# Reading an antibody interface on a Holliday junction resolvase

The surface covered on this bacterial Holliday junction resolvase consists of a helix near the N-terminus, nearby loops and neighbouring strands, with a mix of acidic and basic side chains. The binder is an antibody Fv. Every structure and outcome here is a computed prediction, and none comes from an experiment.

Target sequence: MVNGKQKGSAGERELAGKLREHGFTARRSQQFCGAAGDSDVLCTELAEYHIECKRVEKLNVDNAMDQSLRDCKDKTPIVCHRRNHKPWLVTMYLEDWLKLVKNER

Starting binder: VH: QVQLQESGGDLVKPGGSLRLSCAASGFTFEDKAMNWVRQAPGKGLEWLSSIAVGSSSINYADSVKGRFTISRDNAKNSLYLQMNSLRAEDTAVYYCARLNPTPTEDDDSGYWGQGTLVTVSS VL: QSALTQPPSASGSPGQSVTISCTGTSSEIGEDNYVSWYQQHPGKAPKLMIYEDDLRPSGVPDRFSGSKSGNTASLTVSGLQAEDEADYFCSSQILGGRYVFGGGTKLTVL

Binder residues carry H: for the heavy chain or L: for the light chain, and unprefixed residues belong to the target. Numbering runs sequentially along each chain rather than following an antibody scheme. Each mutant is made from, and compared with, the template, meaning the best design so far.

## 1. H:Arg98→Asn

Q: Does H:Arg98→Asn, in CDR-H3, push the predicted affinity up or down?

A: Up. The arginine's salt bridge with Glu21, on the target helix, becomes a hydrogen bond from asparagine. H:Lys32 now forms a salt bridge with Glu21, and H:Asn100 gains hydrogen bonds to Arg20 and the Gly17 backbone, although L:Glu31 loses its salt bridge with Arg27. The shorter side chain plausibly lets its neighbours settle against the helix. This mutant becomes the template.

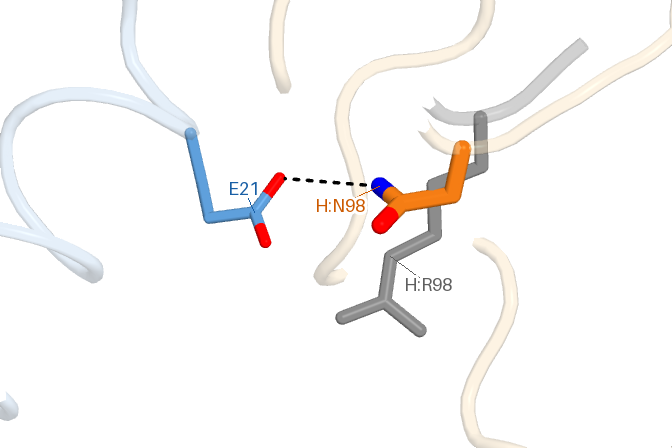
H:Arg98→Asn beside Glu21, with the old side chain in gray, the new one in orange and the target in blue. These views use one predicted model apiece and draw its polar contacts as dashes; the discussion ignores those that don't recur across predictions.

## 2. H:Asp31→Pro and H:Val53→Ile

Q: Tell me whether H:Asp31→Pro together with H:Val53→Ile affects modelled binding.

A: It seems to: predicted binding weakens sharply, and the mutant cannot be placed reliably on the target. In the template, H:Asp31 of CDR-H1 only grazes Lys18 and Glu21. H:Val53 of CDR-H2 rests against Glu21 and His22 and shares a main-chain hydrogen bond with Glu21. Proline might distort its loop, or isoleucine might crowd a close fit, but the effects cannot be separated. Neither mutation is kept.

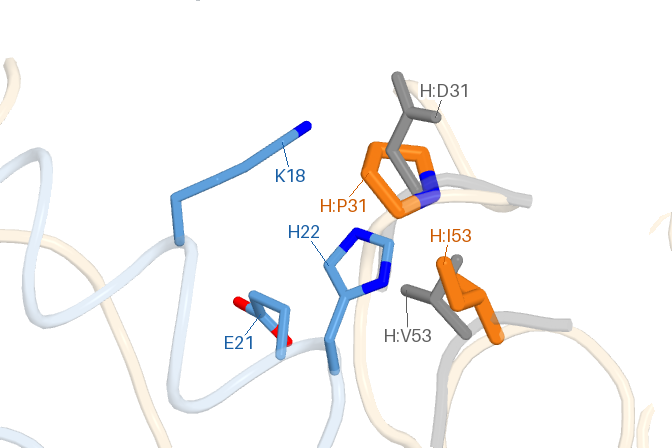
H:Asp31→Pro and H:Val53→Ile near Lys18, Glu21 and His22, with the mutant laid onto the template's pose.

## 3. L:Glu31→Val

Q: Is the L:Glu31→Val mutant predicted to improve on the template?

A: No, they are roughly equal. This CDR-L1 residue hydrogen-bonds to Arg27 through its backbone, and valine does the same. The glutamate's salt bridge is already absent from the template, so there is probably little to lose by removing the charge. The template keeps L:Glu31.

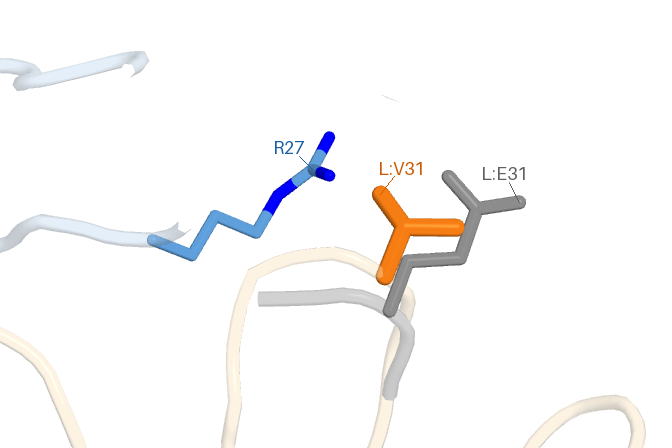
L:Glu31→Val beside Arg27.

## 4. H:Lys32→Met

Q: How would you describe the predicted impact of H:Lys32→Met on binding?

A: Negative, most likely. The CDR-H1 lysine forms a salt bridge with Glu21, whereas methionine hardly reaches that residue. The hydrogen bond from H:Asn98 to Glu21 also disappears. Methionine is similar in length to lysine but uncharged, which suggests that the positive charge is what matters here. H:Lys32 stays.

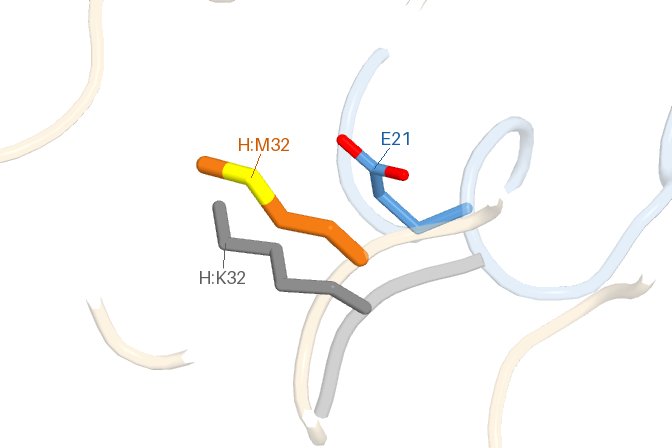
H:Lys32→Met beside Glu21.

## 5. H:Lys32→Gln and L:Leu55→Val

Q: Do H:Lys32→Gln and L:Leu55→Val together reduce the predicted affinity?

A: Yes, it seems to fall steeply, and no dependable binding position emerges. Glutamine cannot reproduce the lysine's salt bridge with Glu21, while valine shortens a CDR-L2 side chain that lies against Arg13. Losing the charge fits the methionine result, but the size of this drop cannot be assigned to either mutation alone. Both are dropped.

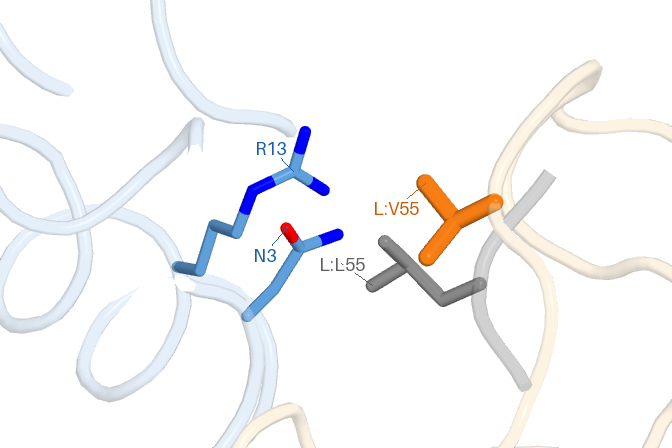
L:Leu55→Val near Asn3 and Arg13.

## 6. L:Asp32→Met and L:Leu95→Tyr

Q: How does predicted binding shift, if at all, with L:Asp32→Met and L:Leu95→Tyr?

A: It shifts upward. In CDR-L1, the aspartate makes only glancing contact with Arg27, but methionine lies across Thr25, Ala26, Arg27 and Leu42, at the target's strands. In CDR-L3, leucine's contact with Thr25 gives way to tyrosine's with Thr44 and Glu45. H:Asn98 loses its hydrogen bond to Glu21. Broader packing probably explains the gain, though this mutant alone cannot say which mutation supplies it. Both enter the template.

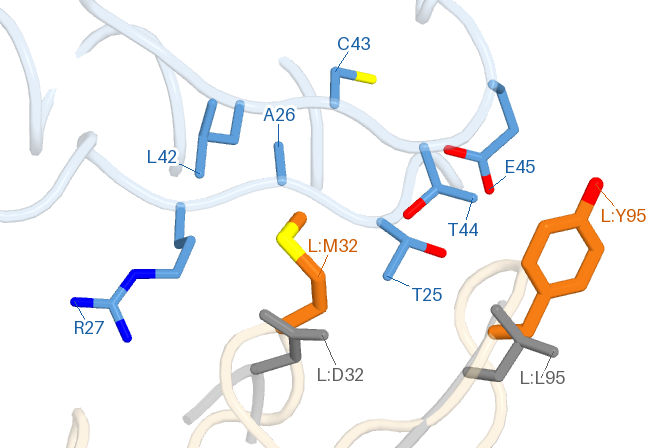
L:Asp32→Met and L:Leu95→Tyr near Thr25 to Arg27 and Leu42 to Glu45.

## 7. L:Gln93→Glu

Q: In your opinion, does L:Gln93→Glu push the modelled affinity up or down?

A: Down. The CDR-L3 glutamine sits against Arg20, and glutamate keeps that contact while adding a salt bridge. The contacts alone therefore do not explain the decline. One possibility is that the nearby target backbone suits a hydrogen-bond donor, which glutamine's side chain is and glutamate's is not. The template is unchanged.

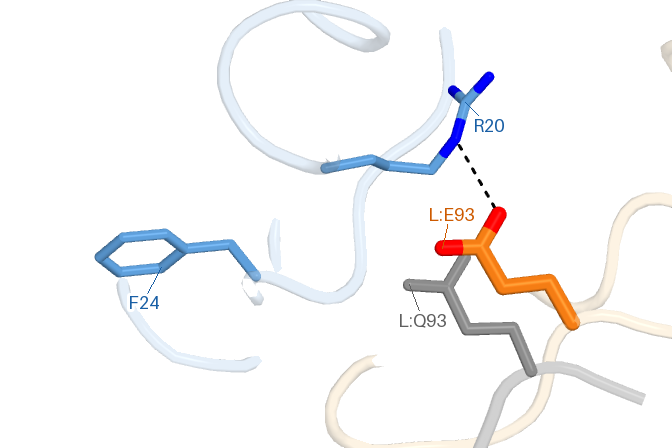
L:Gln93→Glu near Arg20 and Phe24.

## 8. H:Asp31→Leu and L:Gly96→Arg

Q: Tell me whether combining H:Asp31→Leu with L:Gly96→Arg affects predicted binding.

A: It seems to: predicted binding weakens. Leucine remains as peripheral as the aspartate, just brushing Lys18 and Glu21. Arginine in CDR-L3 keeps the glycine's backbone hydrogen bond to Thr25 and adds no steady contact. Elsewhere, H:Glu105 gains salt bridges with Arg55 and Arg82, while H:Pro103 loses contact with Arg13. This hints at a shift of CDR-H3, but neither mutation can be singled out, and neither is kept.

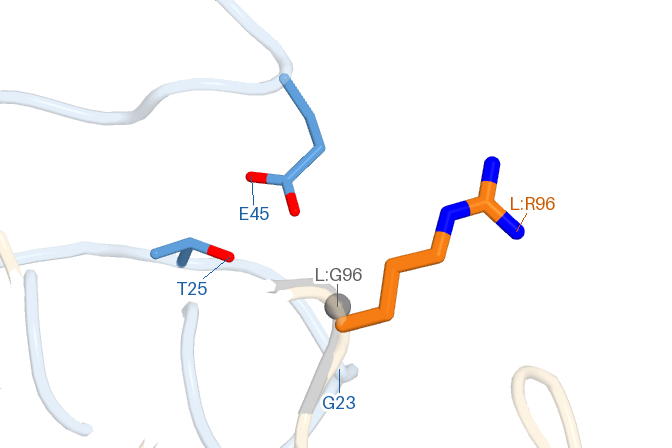
L:Gly96→Arg near Gly23, Thr25 and Glu45.

## 9. H:Thr102→Gln

Q: Would you say the H:Thr102→Gln mutant is a predicted improvement on the template?

A: No, the two are about level. Both side chains rest on Gly17 from CDR-H3, and glutamine also reaches Glu21 with a hydrogen bond. That glutamate already has several partners, so another may add little. The template keeps H:Thr102.

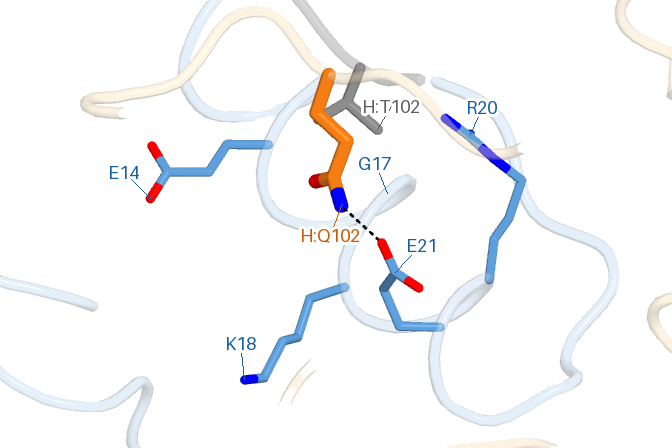
H:Thr102→Gln beside Glu14, Gly17, Lys18, Arg20 and Glu21.

## 10. H:Asn100→Glu

Q: How would you describe the impact of H:Asn100→Glu on modelled binding?

A: Strongly negative, most likely. This CDR-H3 asparagine fits against Arg20 and Glu21 and hydrogen-bonds to both, as well as to the Gly17 backbone. Glutamate stays against Arg20 and forms a salt bridge with it, but gives up the rest. An amide can both donate and accept hydrogen bonds, which suits these oppositely charged neighbours, whereas a carboxylate only accepts them and may repel Glu21. H:Asn100 stays.

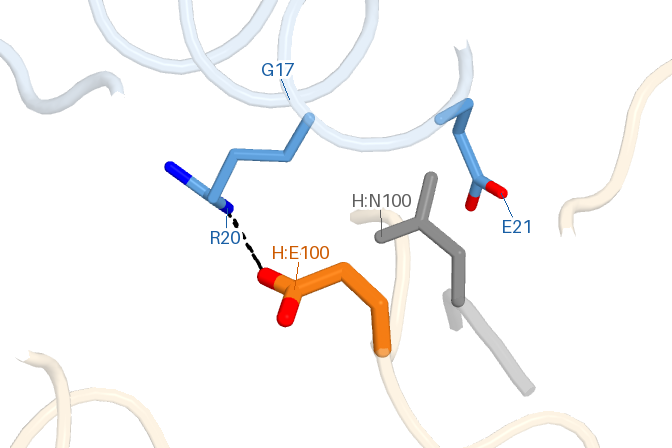
H:Asn100→Glu near Gly17, Arg20 and Glu21.

## 11. L:Gln93→Arg

Q: Does L:Gln93→Arg reduce the predicted affinity for the target?

A: No, it seems to increase. Arginine keeps the glutamine's contact with Arg20 and adds hydrogen bonds to the backbone of Arg20 and Phe24. Elsewhere, H:Thr104 gains contact with Ala10, and H:Glu105 comes close to the similarly charged Glu21. A long hydrogen-bond donor appears to gain more from the target backbone than it loses by placing a positive charge near Arg20. This mutant becomes the template.

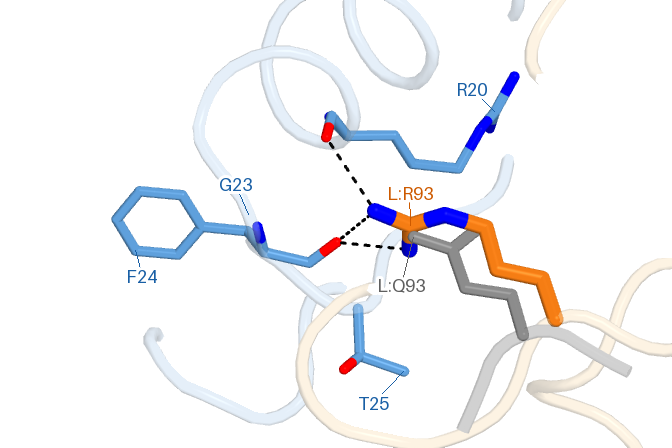
L:Gln93→Arg near Arg20, Gly23, Phe24 and Thr25.

## 12. L:Tyr95→Leu

Q: Can you tell me how predicted binding shifts, if at all, with L:Tyr95→Leu?

A: It doesn't shift appreciably. Tyrosine covers Thr44 and Glu45, while the restored leucine covers Thr25 and Thr44. Either seems adequate, which suggests that L:Met32 supplies most of the gain in mutant 6, although the template has since changed at L:93. L:Tyr95 is retained.

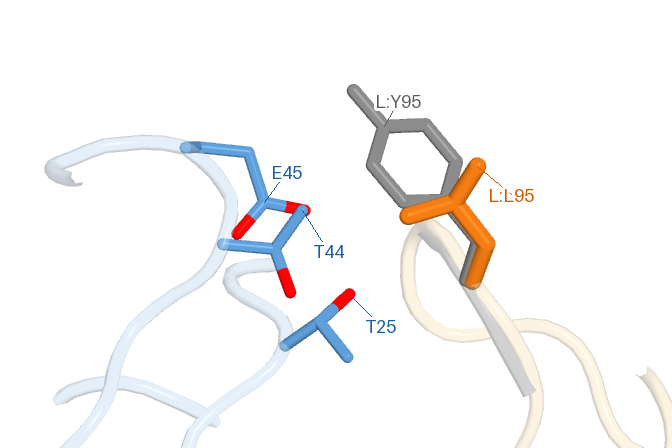
L:Tyr95→Leu near Thr25, Thr44 and Glu45.

## 13. L:Arg93→Pro

Q: Which way does L:Arg93→Pro push the predicted affinity, up or down?

A: Down. Proline makes no lasting contact with the target, so the packing against Arg20 and the bonds to the Arg20 and Phe24 backbone are lost. H:Thr104 also leaves Ala10 and Glu14. The like-charge approaches to Arg20 and Glu21 disappear, but this apparently does not compensate for a side chain that is short and cannot donate hydrogen bonds. L:Arg93 stays.

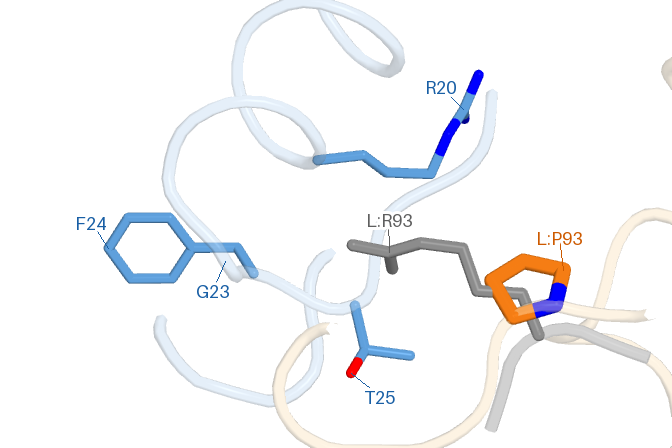
L:Arg93→Pro near Arg20, Gly23, Phe24 and Thr25.

## 14. L:Arg56→Val and L:Arg93→Asp

Q: Tell me whether L:Arg56→Val plus L:Arg93→Asp affects computed binding.

A: It seems to: predicted binding weakens. Valine gives up a faint contact between CDR-L2 and Lys5. Aspartate only skims Arg20 and lacks the arginine's bonds to the target backbone. H:Thr104 loses Ala10 and L:Met32 loses Ala26, while H:Glu105 moves away from Glu21 and pairs with Arg55. The result agrees with the other evidence for a donor at L:93, though L:Val56 may contribute. Neither mutation is kept.

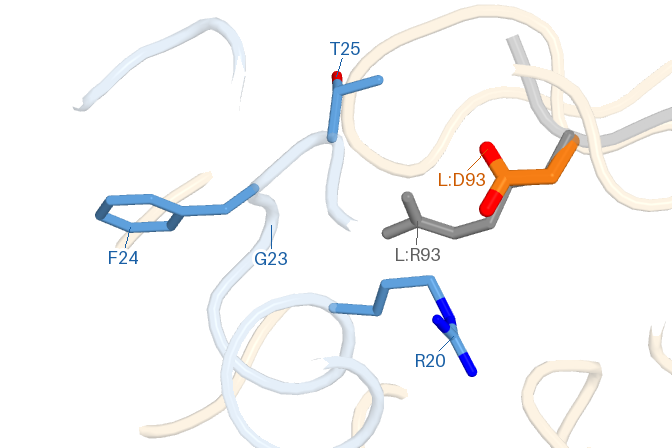
L:Arg93→Asp near Arg20, Gly23, Phe24 and Thr25.

## 15. H:Asn100→Ala

Q: Is the H:Asn100→Ala mutant predicted to be an improvement on the template?

A: No, a step backward. Alanine loses the hydrogen bonds to Gly17, Arg20 and Glu21, leaving only a faint contact with Glu21. H:Glu105 no longer crowds Glu21, but that does not make up the loss. The drop is smaller than with glutamate in the earlier template, suggesting that removing the amide is costly and that a negative charge here costs more. H:Asn100 stays.

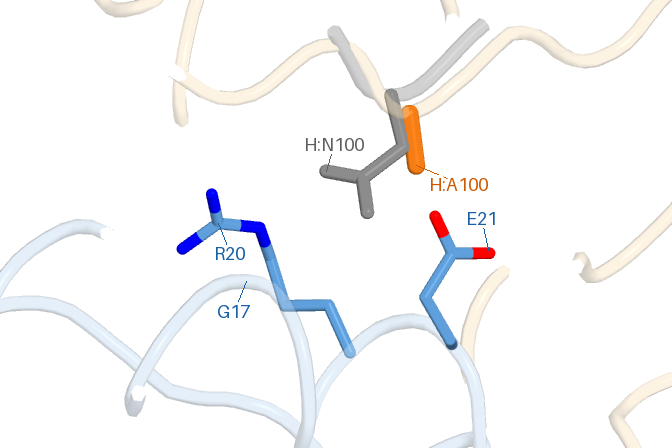
H:Asn100→Ala near Gly17, Arg20 and Glu21.

## What this target wants from a binder

The best design is mutant 11, which carries H:Arg98→Asn, L:Asp32→Met, L:Gln93→Arg and L:Leu95→Tyr. It is predicted to bind far better than the starting design, with a confidently modelled interface.

Final binder: VH: QVQLQESGGDLVKPGGSLRLSCAASGFTFEDKAMNWVRQAPGKGLEWLSSIAVGSSSINYADSVKGRFTISRDNAKNSLYLQMNSLRAEDTAVYYCANLNPTPTEDDDSGYWGQGTLVTVSS VL: QSALTQPPSASGSPGQSVTISCTGTSSEIGEMNYVSWYQQHPGKAPKLMIYEDDLRPSGVPDRFSGSKSGNTASLTVSGLQAEDEADYFCSSRIYGGRYVFGGGTKLTVL

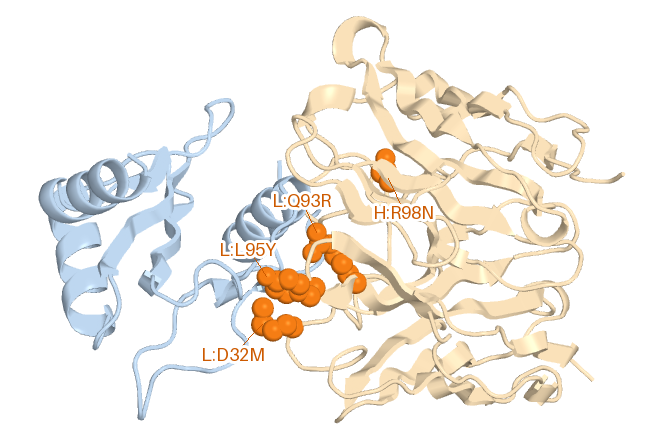
The whole final complex, with the target in pale blue, the binder in pale orange and the side chains that differ from the start as orange spheres.

The predictions favor an interface centred on Arg20 and Glu21. They call for a positive lysine at H:32, a neutral amide at H:100 and a long hydrogen-bond donor, arginine, at L:93 to reach the target backbone. Asparagine is preferred to arginine at H:98, perhaps because it leaves room for its neighbours. At the strands, the predictions point to flexible, hydrophobic methionine at L:32, with either leucine or tyrosine at L:95.

Supporting contacts include backbone hydrogen bonds from H:Ala33 and H:Val53 to Glu21 and from L:Gly96 to Thr25. Salt bridges join L:Glu52 to Arg13 and Arg20, and L:Asp53 to Arg27, although none of these positions is tested alone. L:31 tolerates valine, and H:102 tolerates glutamine.

The predictions argue against neutralising H:32, trimming H:100, putting proline at L:93, or placing acids at H:100 or L:93 simply because Arg20 is near. At these last positions, hydrogen bonds to the target backbone appear to be worth more than a new salt bridge.